The target is a DUF732 domain-containing protein from Pseudonocardiaceae.

Target sequence: MSTTTRRLLSACVLASTLFPLVGAPAMADTVTGVYHGSGYSDWGFAIHYARAQAGQRAAADGFAYEDCVETETVIRMFEAHVTWECTRET

Starting nanobody, numbered sequentially along the chain: EVQLVESGGGLVQPGGSLRLSCAASDYTISTYDVGWYRQAPGKGREFVAAIPVAGLANYADSVKGRFTISRDNSKNTVYLQMNSLRAEDTAVYYCAARPPGQFRSAYWGQGTQVTVSS

The predicted pose of the binder on its target:
């Protein structure tokens, strides 16, 4: 007698745990920037000026020196060019 | 107009020392890159040393370890300390100044004579 109704445990509702693990919103935002600098000097300061220009441009966007990595460096006799990639958290 | 005045040249024996000065009377030299050149009789002008507004100085290989360029902003002056002088250091020494990051022109002094002779 009356034993047949128990098979509907179709945990279909279990599939409703649709939340991606929302426990990571605190890792939210980083800001990145790419900054170029150029310098010219017949006194050997071209690389110094190139780095100063890249740093000034990065600082204008709120990056500290420690946020940045020099990813490209080109040095010629009287000129230099650098690329900085910077990342910080908001 | 920028005017630079070199001083401190003279006659010295080999192994001796001199300190050259580069001063500006009408403006603050601390906002300029400053360099020293020299020219011996019958030769072209040769780079000696330079100091940026901020950062490390640069030296010609022939003077590294013997010459030191420095700033004294309180005196509005750049110095070239020359130690262990040799006969081949005999030349007229000139200072030059230019705004940092610019390449097109420099202001020059009239020079000071350095003679190293035994």
């Amino acid at each position: 007698m009356s034993t047949t109704t128990r098979r509907l445990l179709s945990a279909c509702v279990l599939a409703s745990t649709l939340f991606p693990l929302v426990g990571a919103p605190a890792m939210a935002d980083t800001v990145t920037g790419v900054y170029h600098g150029s310098g010219y000097s017949d006194w050997g300061f071209a690389i110094h000026y190139a780095r100063a220009q890249a740093g000034q441009r990065a600082a204008a966007d709120g990056f500290a020196y420690e946020d940045c990595v020099e990813t490209e460096t080109v040095i010629r006799m009287f000129e230099a060019h650098v690329t900085w990639e910077c990342t910080r958290e908001t | 107009e920028v005017q630079l005045v070199e001083s401190g040249g003279g006659l010295v024996q080999p192994g001796g020392s001199l300190r050259l000065s580069c001063a500006a009377s009408d403006y603050t030299i601390s906002t300029y890159d400053v360099g020293w050149y020299r020219q011996a009789p019958g030769k072209g002008r040769e780079f000696v040393a330079a100091i940026p507004v901020a950062g490390l100085a640069n030296y010609a290989d022939s003077v590294k370890g013997r010459f030191t360029i420095s700033r004294d902003n309180s005196k509005n002056t750049v110095y070239l300390q020359m130690n262990s002088l040799r006969a081949e250091d005999t030349a007229v020494y000139y200072c030059a100044a230019r705004p940092p990051g610019q390449f097109r022109s420099a202001y020059w002094g009239q020079g000071t004579q350095v003679t190293v002779s035994s």

All structures and effects described here come from a structural model and remain unverified predictions.

What happens when the starting binder, which has no reliable pose or contacts, receives D33L and G35I in CDR1 and P52I in CDR2?

Prediction: The variant ranks worse and is dropped. It also lacks a dependable pose, so contacts cannot explain why.

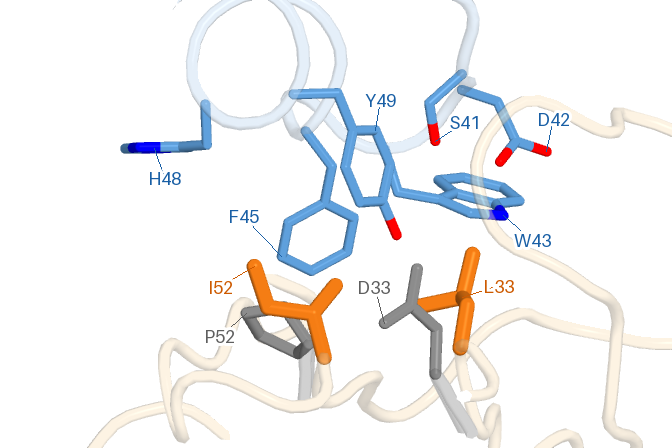
D33L and P52I with target Trp43, Phe45 and Tyr49; old side chains are gray, new ones orange and target residues blue. In every panel, a dashed line is a polar contact in that particular model; a bond that most other predictions lack is treated as absent in the text.

How does the same unplaced parent respond to D33E in CDR1 with R98V, G101S and F103R in CDR3?

Prediction: This is a poorer predicted binder. Its position on the target stays uncertain, leaving the cause unknown.

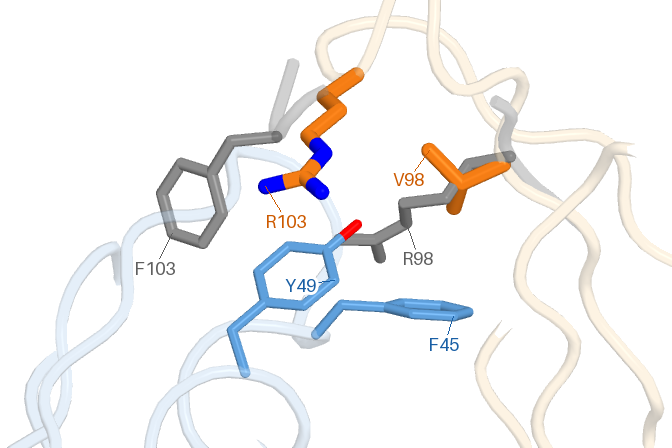
F103R and R98V with target Phe45 and Tyr49.

What does A50W do, putting a large ring in CDR2 where alanine has no established contacts?

Prediction: It is expected to reduce affinity. Again there is no trustworthy pose to interpret.

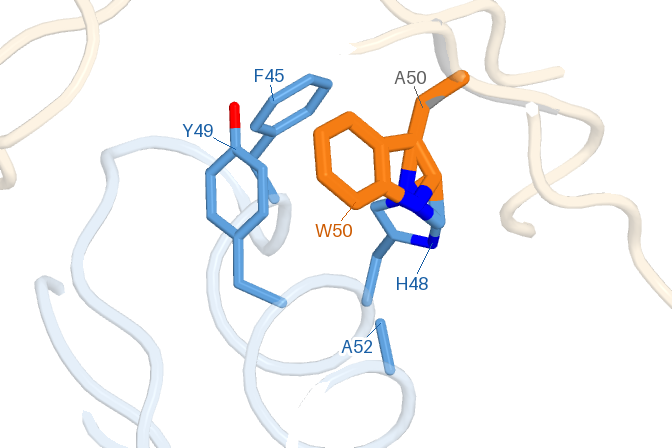
A50W with target Phe45, His48, Tyr49 and Ala52.

What follows from A54F and L56F in CDR2 with R98K in CDR3, all at positions without known partners?

Prediction: The variant ranks better, gains a defined pose and becomes the parent. Phe54 rests against helical target residues His48, Tyr49 and Ala52, with a backbone hydrogen bond to His48, while Phe56 grazes target Phe45. Lys98 forms a salt bridge with target Asp42 and lies against Trp43. Aromatic packing and charge pairing plausibly anchor the binder, though no single change can be credited.

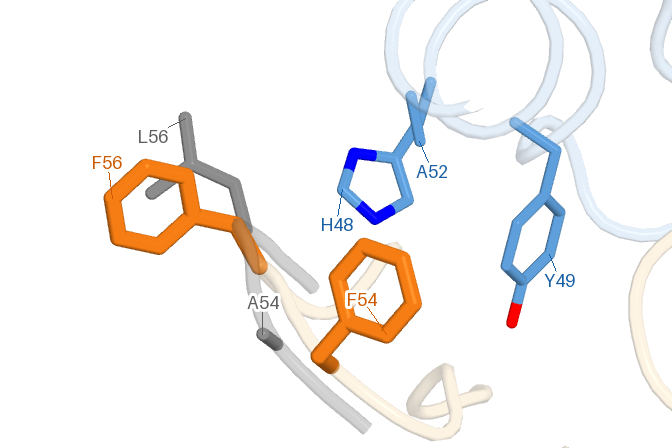
A54F and L56F with target His48, Tyr49 and Ala52.

Binder Pro52 packs against target Phe45, Gln102 pairs backbones with target Tyr40, and Ser105 has no steady partner. How do P52F, Q102R and S105K fare?

Prediction: Binding is predicted to weaken. Phe52 reaches target Phe45, His48 and Tyr49, and Arg102 trades the backbone bond for packing on Tyr40 and a salt bridge with Glu79. Lys105 stays free. Although binder Phe56 gains contact with His48, Val53 and Phe54 lose their backbone hydrogen bonds to the helix, and Phe54 leaves His48. The lost bonds may outweigh the gains.

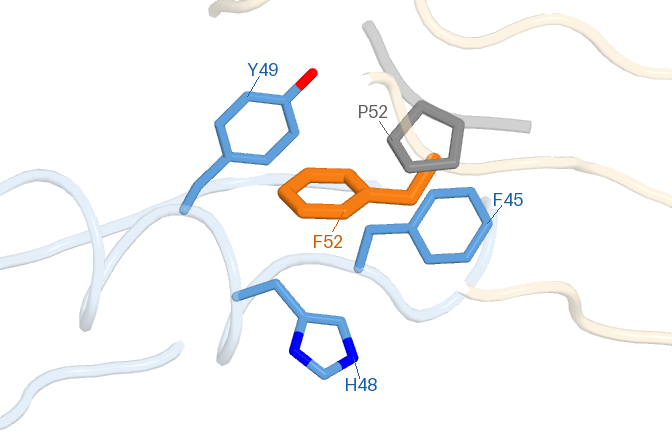
P52F with target Phe45, His48 and Tyr49.

What about V53A, F54L, N58L and G101S? Binder Val53 and Phe54 hold the target helix, Asn58 hydrogen-bonds to the backbone of target Trp43 and Gly44, and Gly101 brushes Tyr40 and Tyr49.

Prediction: The variant ranks far worse and has no reliable pose. Leucine cannot reproduce the asparagine's side-chain hydrogen bonds or the phenylalanine's flat face, and either loss could contribute.

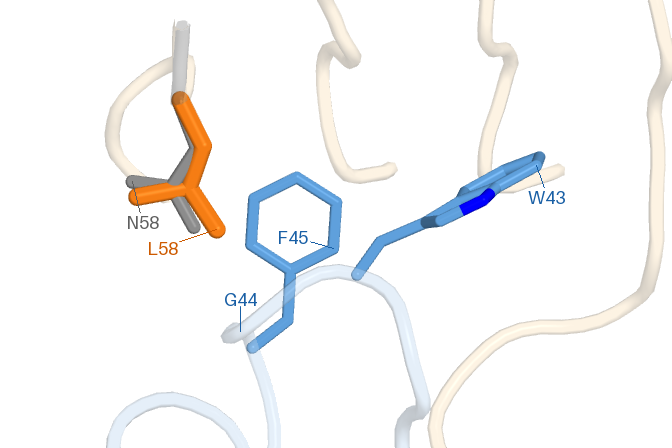
N58L with target Trp43, Gly44 and Phe45.

Binder Ala50 sits against target Trp43 and Phe45. What is the effect of A50V alone?

Prediction: Expected affinity falls sharply, and the pose becomes uncertain. The two rings probably leave room for a methyl group but not a branched side chain, which also fits the earlier tryptophan result.

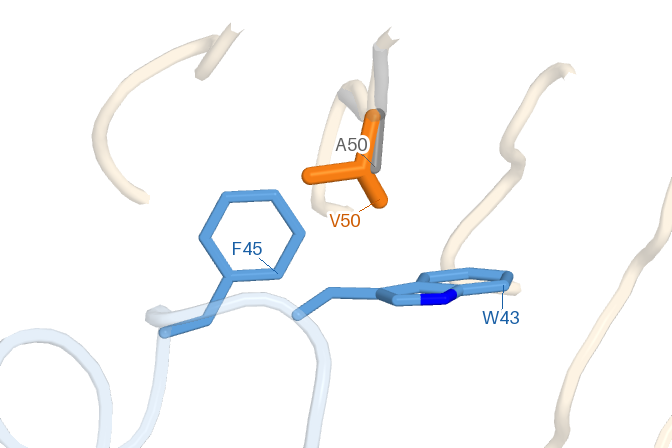
A50V with target Trp43 and Phe45.

Gly101 in the binder's CDR3 only skims target Tyr40 and Tyr49. What does G101N do?

Prediction: It is expected to enhance affinity and is carried forward. Asn101 hydrogen-bonds to the backbone of target Ser38 and Tyr40 and packs against Gly39 and Tyr49. Its amide appears well suited to the exposed backbone of this strand.

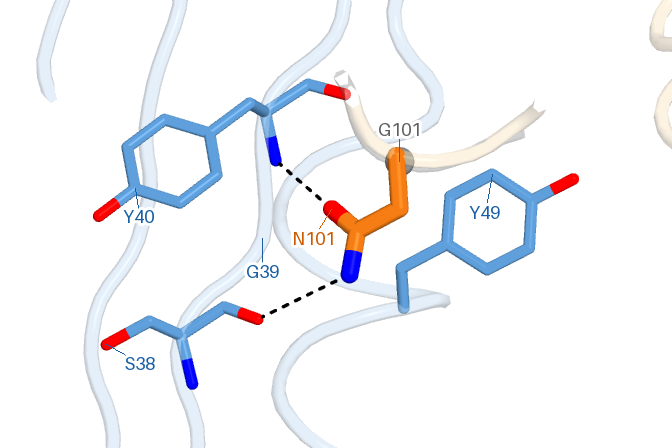
G101N with target Ser38, Gly39, Tyr40 and Tyr49.

How do T28S, P52D and P100G compare with this parent? Binder Thr28 has no steady contact, Pro52 meets target Phe45, and Pro100 meets target Tyr49.

Prediction: The ranking is essentially unchanged, so the parent stays. Ser28 remains free, Asp52 touches both Phe45 and Tyr49, and Gly100 nearly lets go of Tyr49. Binder Val53 and Phe56 gain packing on the helix, but Asp33 loses Phe45 and Phe54 loses its bond to His48. Gains and losses seem to cancel.

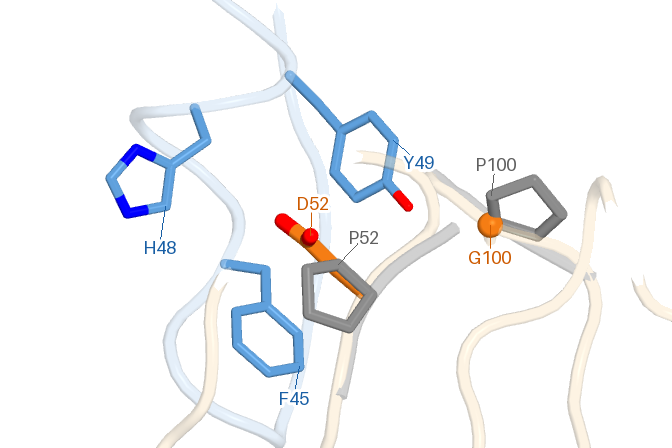
P52D and P100G with target Phe45, His48 and Tyr49.

What comes of G35S, I51L, F54H and K98R? Binder Gly35 and Ile51 lightly touch target Trp43 and Phe45 respectively, Phe54 covers the helix, and Lys98 pairs with target Asp42.

Prediction: This is a much poorer predicted binder, with no settled pose. Arginine keeps the charge but changes its shape, and histidine is more polar than phenylalanine. Either might disturb the fit.

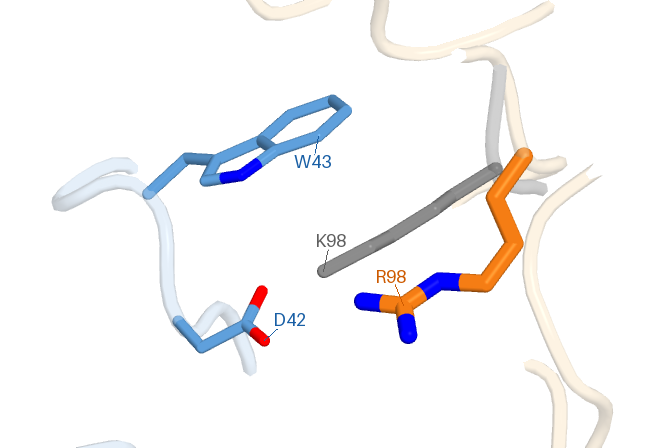
K98R with target Asp42 and Trp43.

Binder Asn101 bonds to the backbone of target Ser38 and Tyr40. What happens with N101D, similar in shape but negatively charged?

Prediction: The variant is predicted to bind more weakly. Asp101 loses those bonds and only grazes target Tyr40 and Tyr49, while binder Asn58 loses its bond to Gly44. A carboxylate cannot donate hydrogen bonds to backbone carbonyls, which likely explains the preference for the amide.

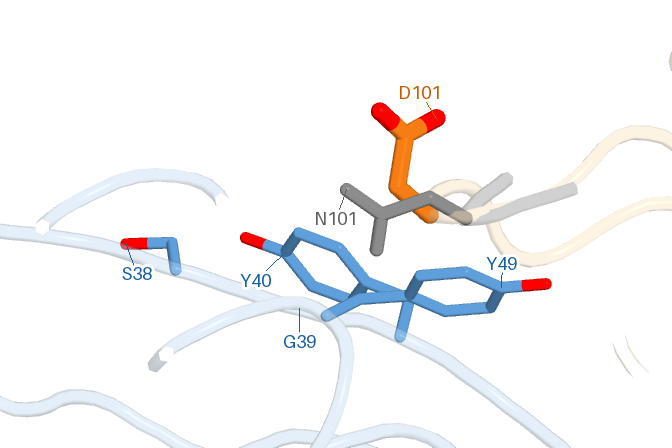
N101D with target Ser38, Gly39, Tyr40 and Tyr49.

How do G35F, V53N, F54L and A96L perform? Binder Gly35 and Ala96 border target Trp43, Val53 makes a backbone bond to Tyr49, and Phe54 lies along the helix.

Prediction: They rank far worse, without a dependable pose. Larger residues at 35 and 96 may crowd Trp43, although the loss of the Phe54 ring could also matter.

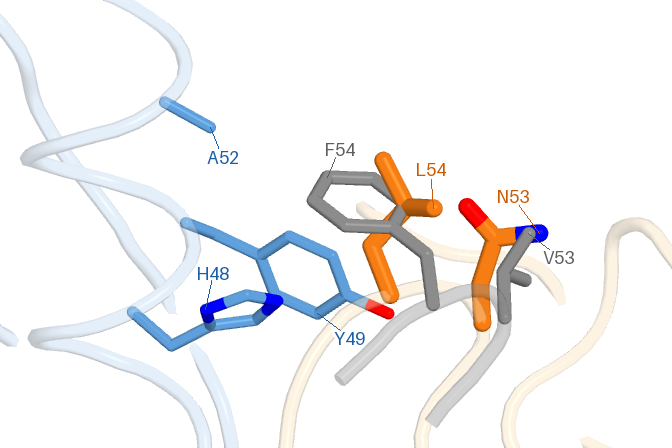
F54L and V53N with target His48, Tyr49 and Ala52.

What results from V34I, P52V, V53H and N58V? Binder Val34 brushes target Trp43, Pro52 contacts Phe45, Val53 bonds to Tyr49, and Asn58 bonds to the Trp43 and Gly44 backbone.

Prediction: Modelled binding is much weaker, and placement is uncertain. Valine at 58 has no polar group for the target loop, one possible cause among these changes.

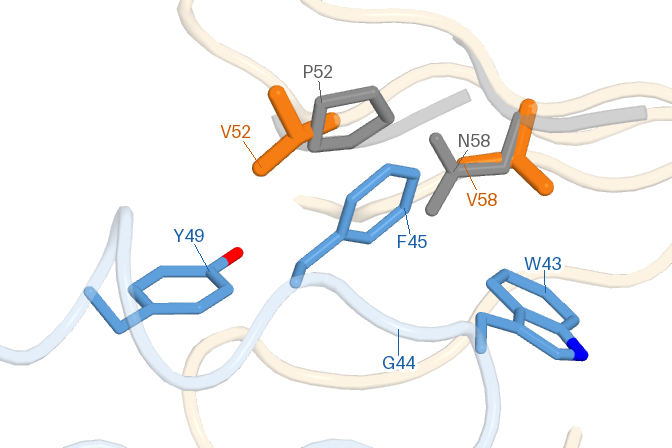
N58V and P52V with target Trp43, Gly44, Phe45 and Tyr49.

What is the effect of F54R, N58E, A96F and N101S? Binder Phe54 packs on the target helix, Ala96 on target Trp43, and both asparagines bond to target backbone.

Prediction: The combination is expected to reduce affinity greatly and yields no reliable pose. It removes both amides and adds bulk beside Trp43, so several causes are plausible.

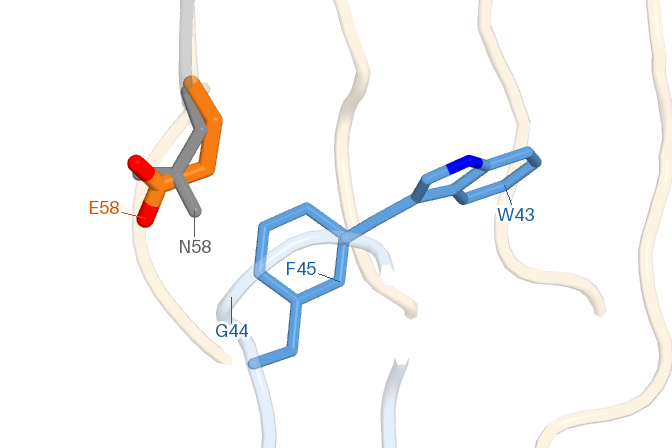
N58E with target Trp43, Gly44 and Phe45.

Binder Asp33 hydrogen-bonds to target Tyr49 and touches Trp43 and Phe45, Gly35 borders Trp43, Phe54 meets the helix, and Phe103 rests on Tyr40 and Phe78. How do D33N, G35R, F54L and F103L fare?

Prediction: The variant ranks far worse, and the model cannot place it securely. Lost aromatic packing or a bulky arginine near Trp43 could be responsible.

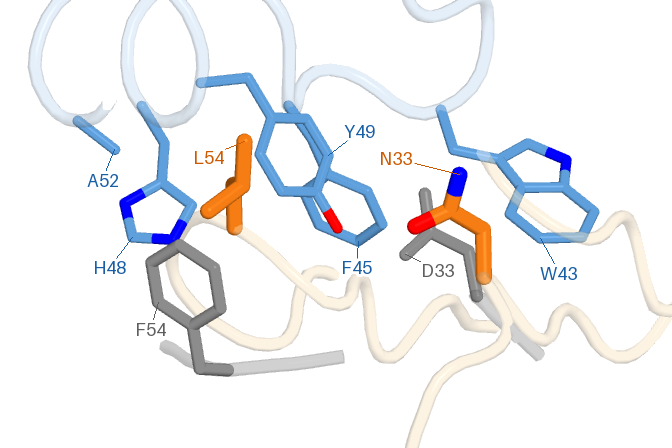
D33N and F54L with target Trp43, Phe45, His48, Tyr49 and Ala52.

What do P52D, A57T, Q102N and R104G do? Binder Pro52 contacts target Phe45, Gln102 now only brushes Tyr40, and Ala57 and Arg104 have no steady partners.

Prediction: The variant is predicted to bind more tightly and becomes the parent. Asn102 pairs backbones with target Tyr40, Asp52 touches Phe45 and Tyr49, Thr57 grazes Phe45, and Gly104 stays free. Binder Val53 and Phe56 gain helix packing, while Asp33 leaves Phe45, Asn101 leaves Gly39, and Phe54 loses its His48 bond. P52D also appeared in the neutral variant, so the restored backbone pairing or the retained Pro100 may make the difference.

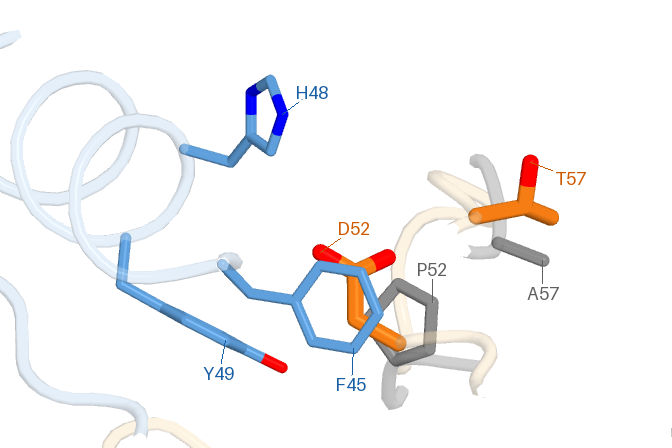
P52D and A57T with target Phe45, His48 and Tyr49.

Binder Phe56 now packs on target Phe45 and His48, Asn58 bonds to Trp43 and Gly44, and Asn101 and Asn102 bond to Tyr40. What follows from F56I, N58S, N101G and N102L?

Prediction: Expected affinity drops steeply, and no clear pose remains. Removing a ring along with the amides that reach the target backbone probably weakens several anchors together.

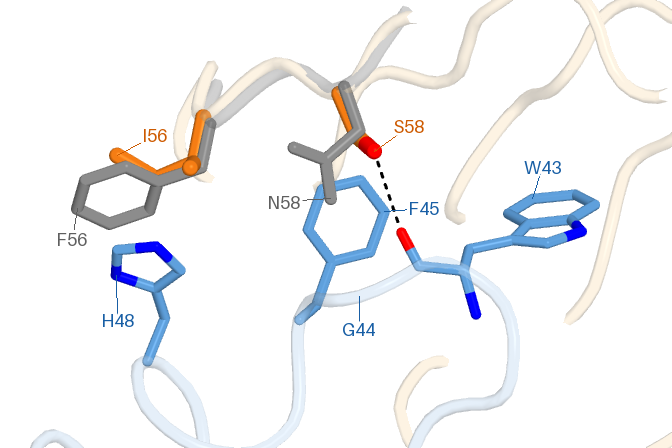
N58S and F56I with target Trp43, Gly44, Phe45 and His48.

How does the parent respond to I51Y, F56S, N101Y and F103A? Binder Ile51 grazes target Phe45, Phe56 covers Phe45 and His48, Asn101 bonds to Tyr40, and Phe103 spans Tyr40, Ser41, Asp42 and Phe78.

Prediction: This is a far poorer predicted binder with an uncertain pose. The new tyrosines apparently cannot make up for the rings and amide removed.

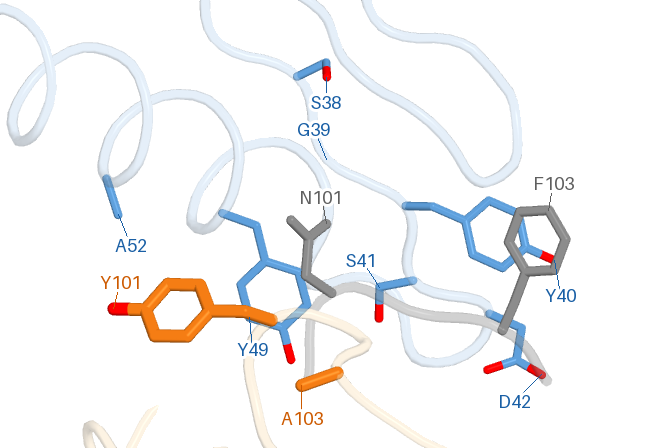
N101Y and F103A with target Ser38, Gly39, Tyr40, Ser41, Asp42, Tyr49 and Ala52.

The best design carries P52D, A54F, L56F, A57T, R98K, G101N, Q102N and R104G. It ranks far better than the start, with a moderately confident predicted interface.

Final sequence: EVQLVESGGGLVQPGGSLRLSCAASDYTISTYDVGWYRQAPGKGREFVAAIDVFGFTNYADSVKGRFTISRDNSKNTVYLQMNSLRAEDTAVYYCAAKPPNNFGSAYWGQGTQVTVSS

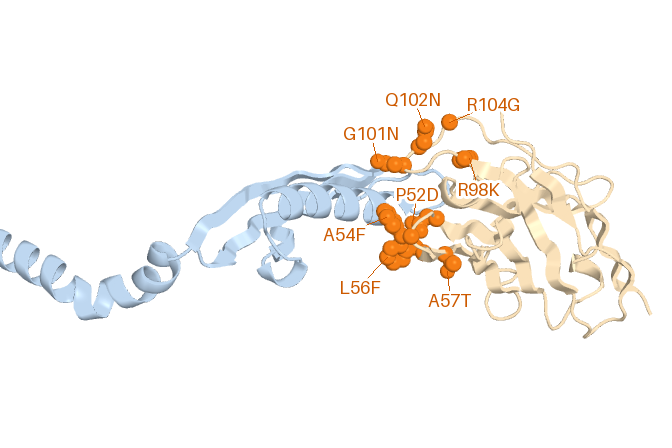
The final complex, with the target pale blue, the binder pale orange and changed side chains as orange spheres.

The predictions favor a binder that fits closely around target Trp43, Phe45 and Tyr49. Trp43 is met by small binder residues Ala50 and Ala96, together with framework Tyr37 and Phe47. Aromatic rings at binder 54 and 56 cover the target helix, and another at 103 covers Tyr40 and Phe78. Asparagines at 58 and 101 suit the exposed target backbone, helped by main-chain pairing at 102. Binder Lys98 complements target Asp42, and binder Asp33 hydrogen-bonds to target Tyr49.

The clearest things to avoid, shown by single changes, are extra bulk at binder 50 and a carboxylate at 101. The predictions also disfavor crowding positions 35 and 96 or replacing the interface phenylalanines, Asn58 or Lys98, though that evidence comes only from combined changes.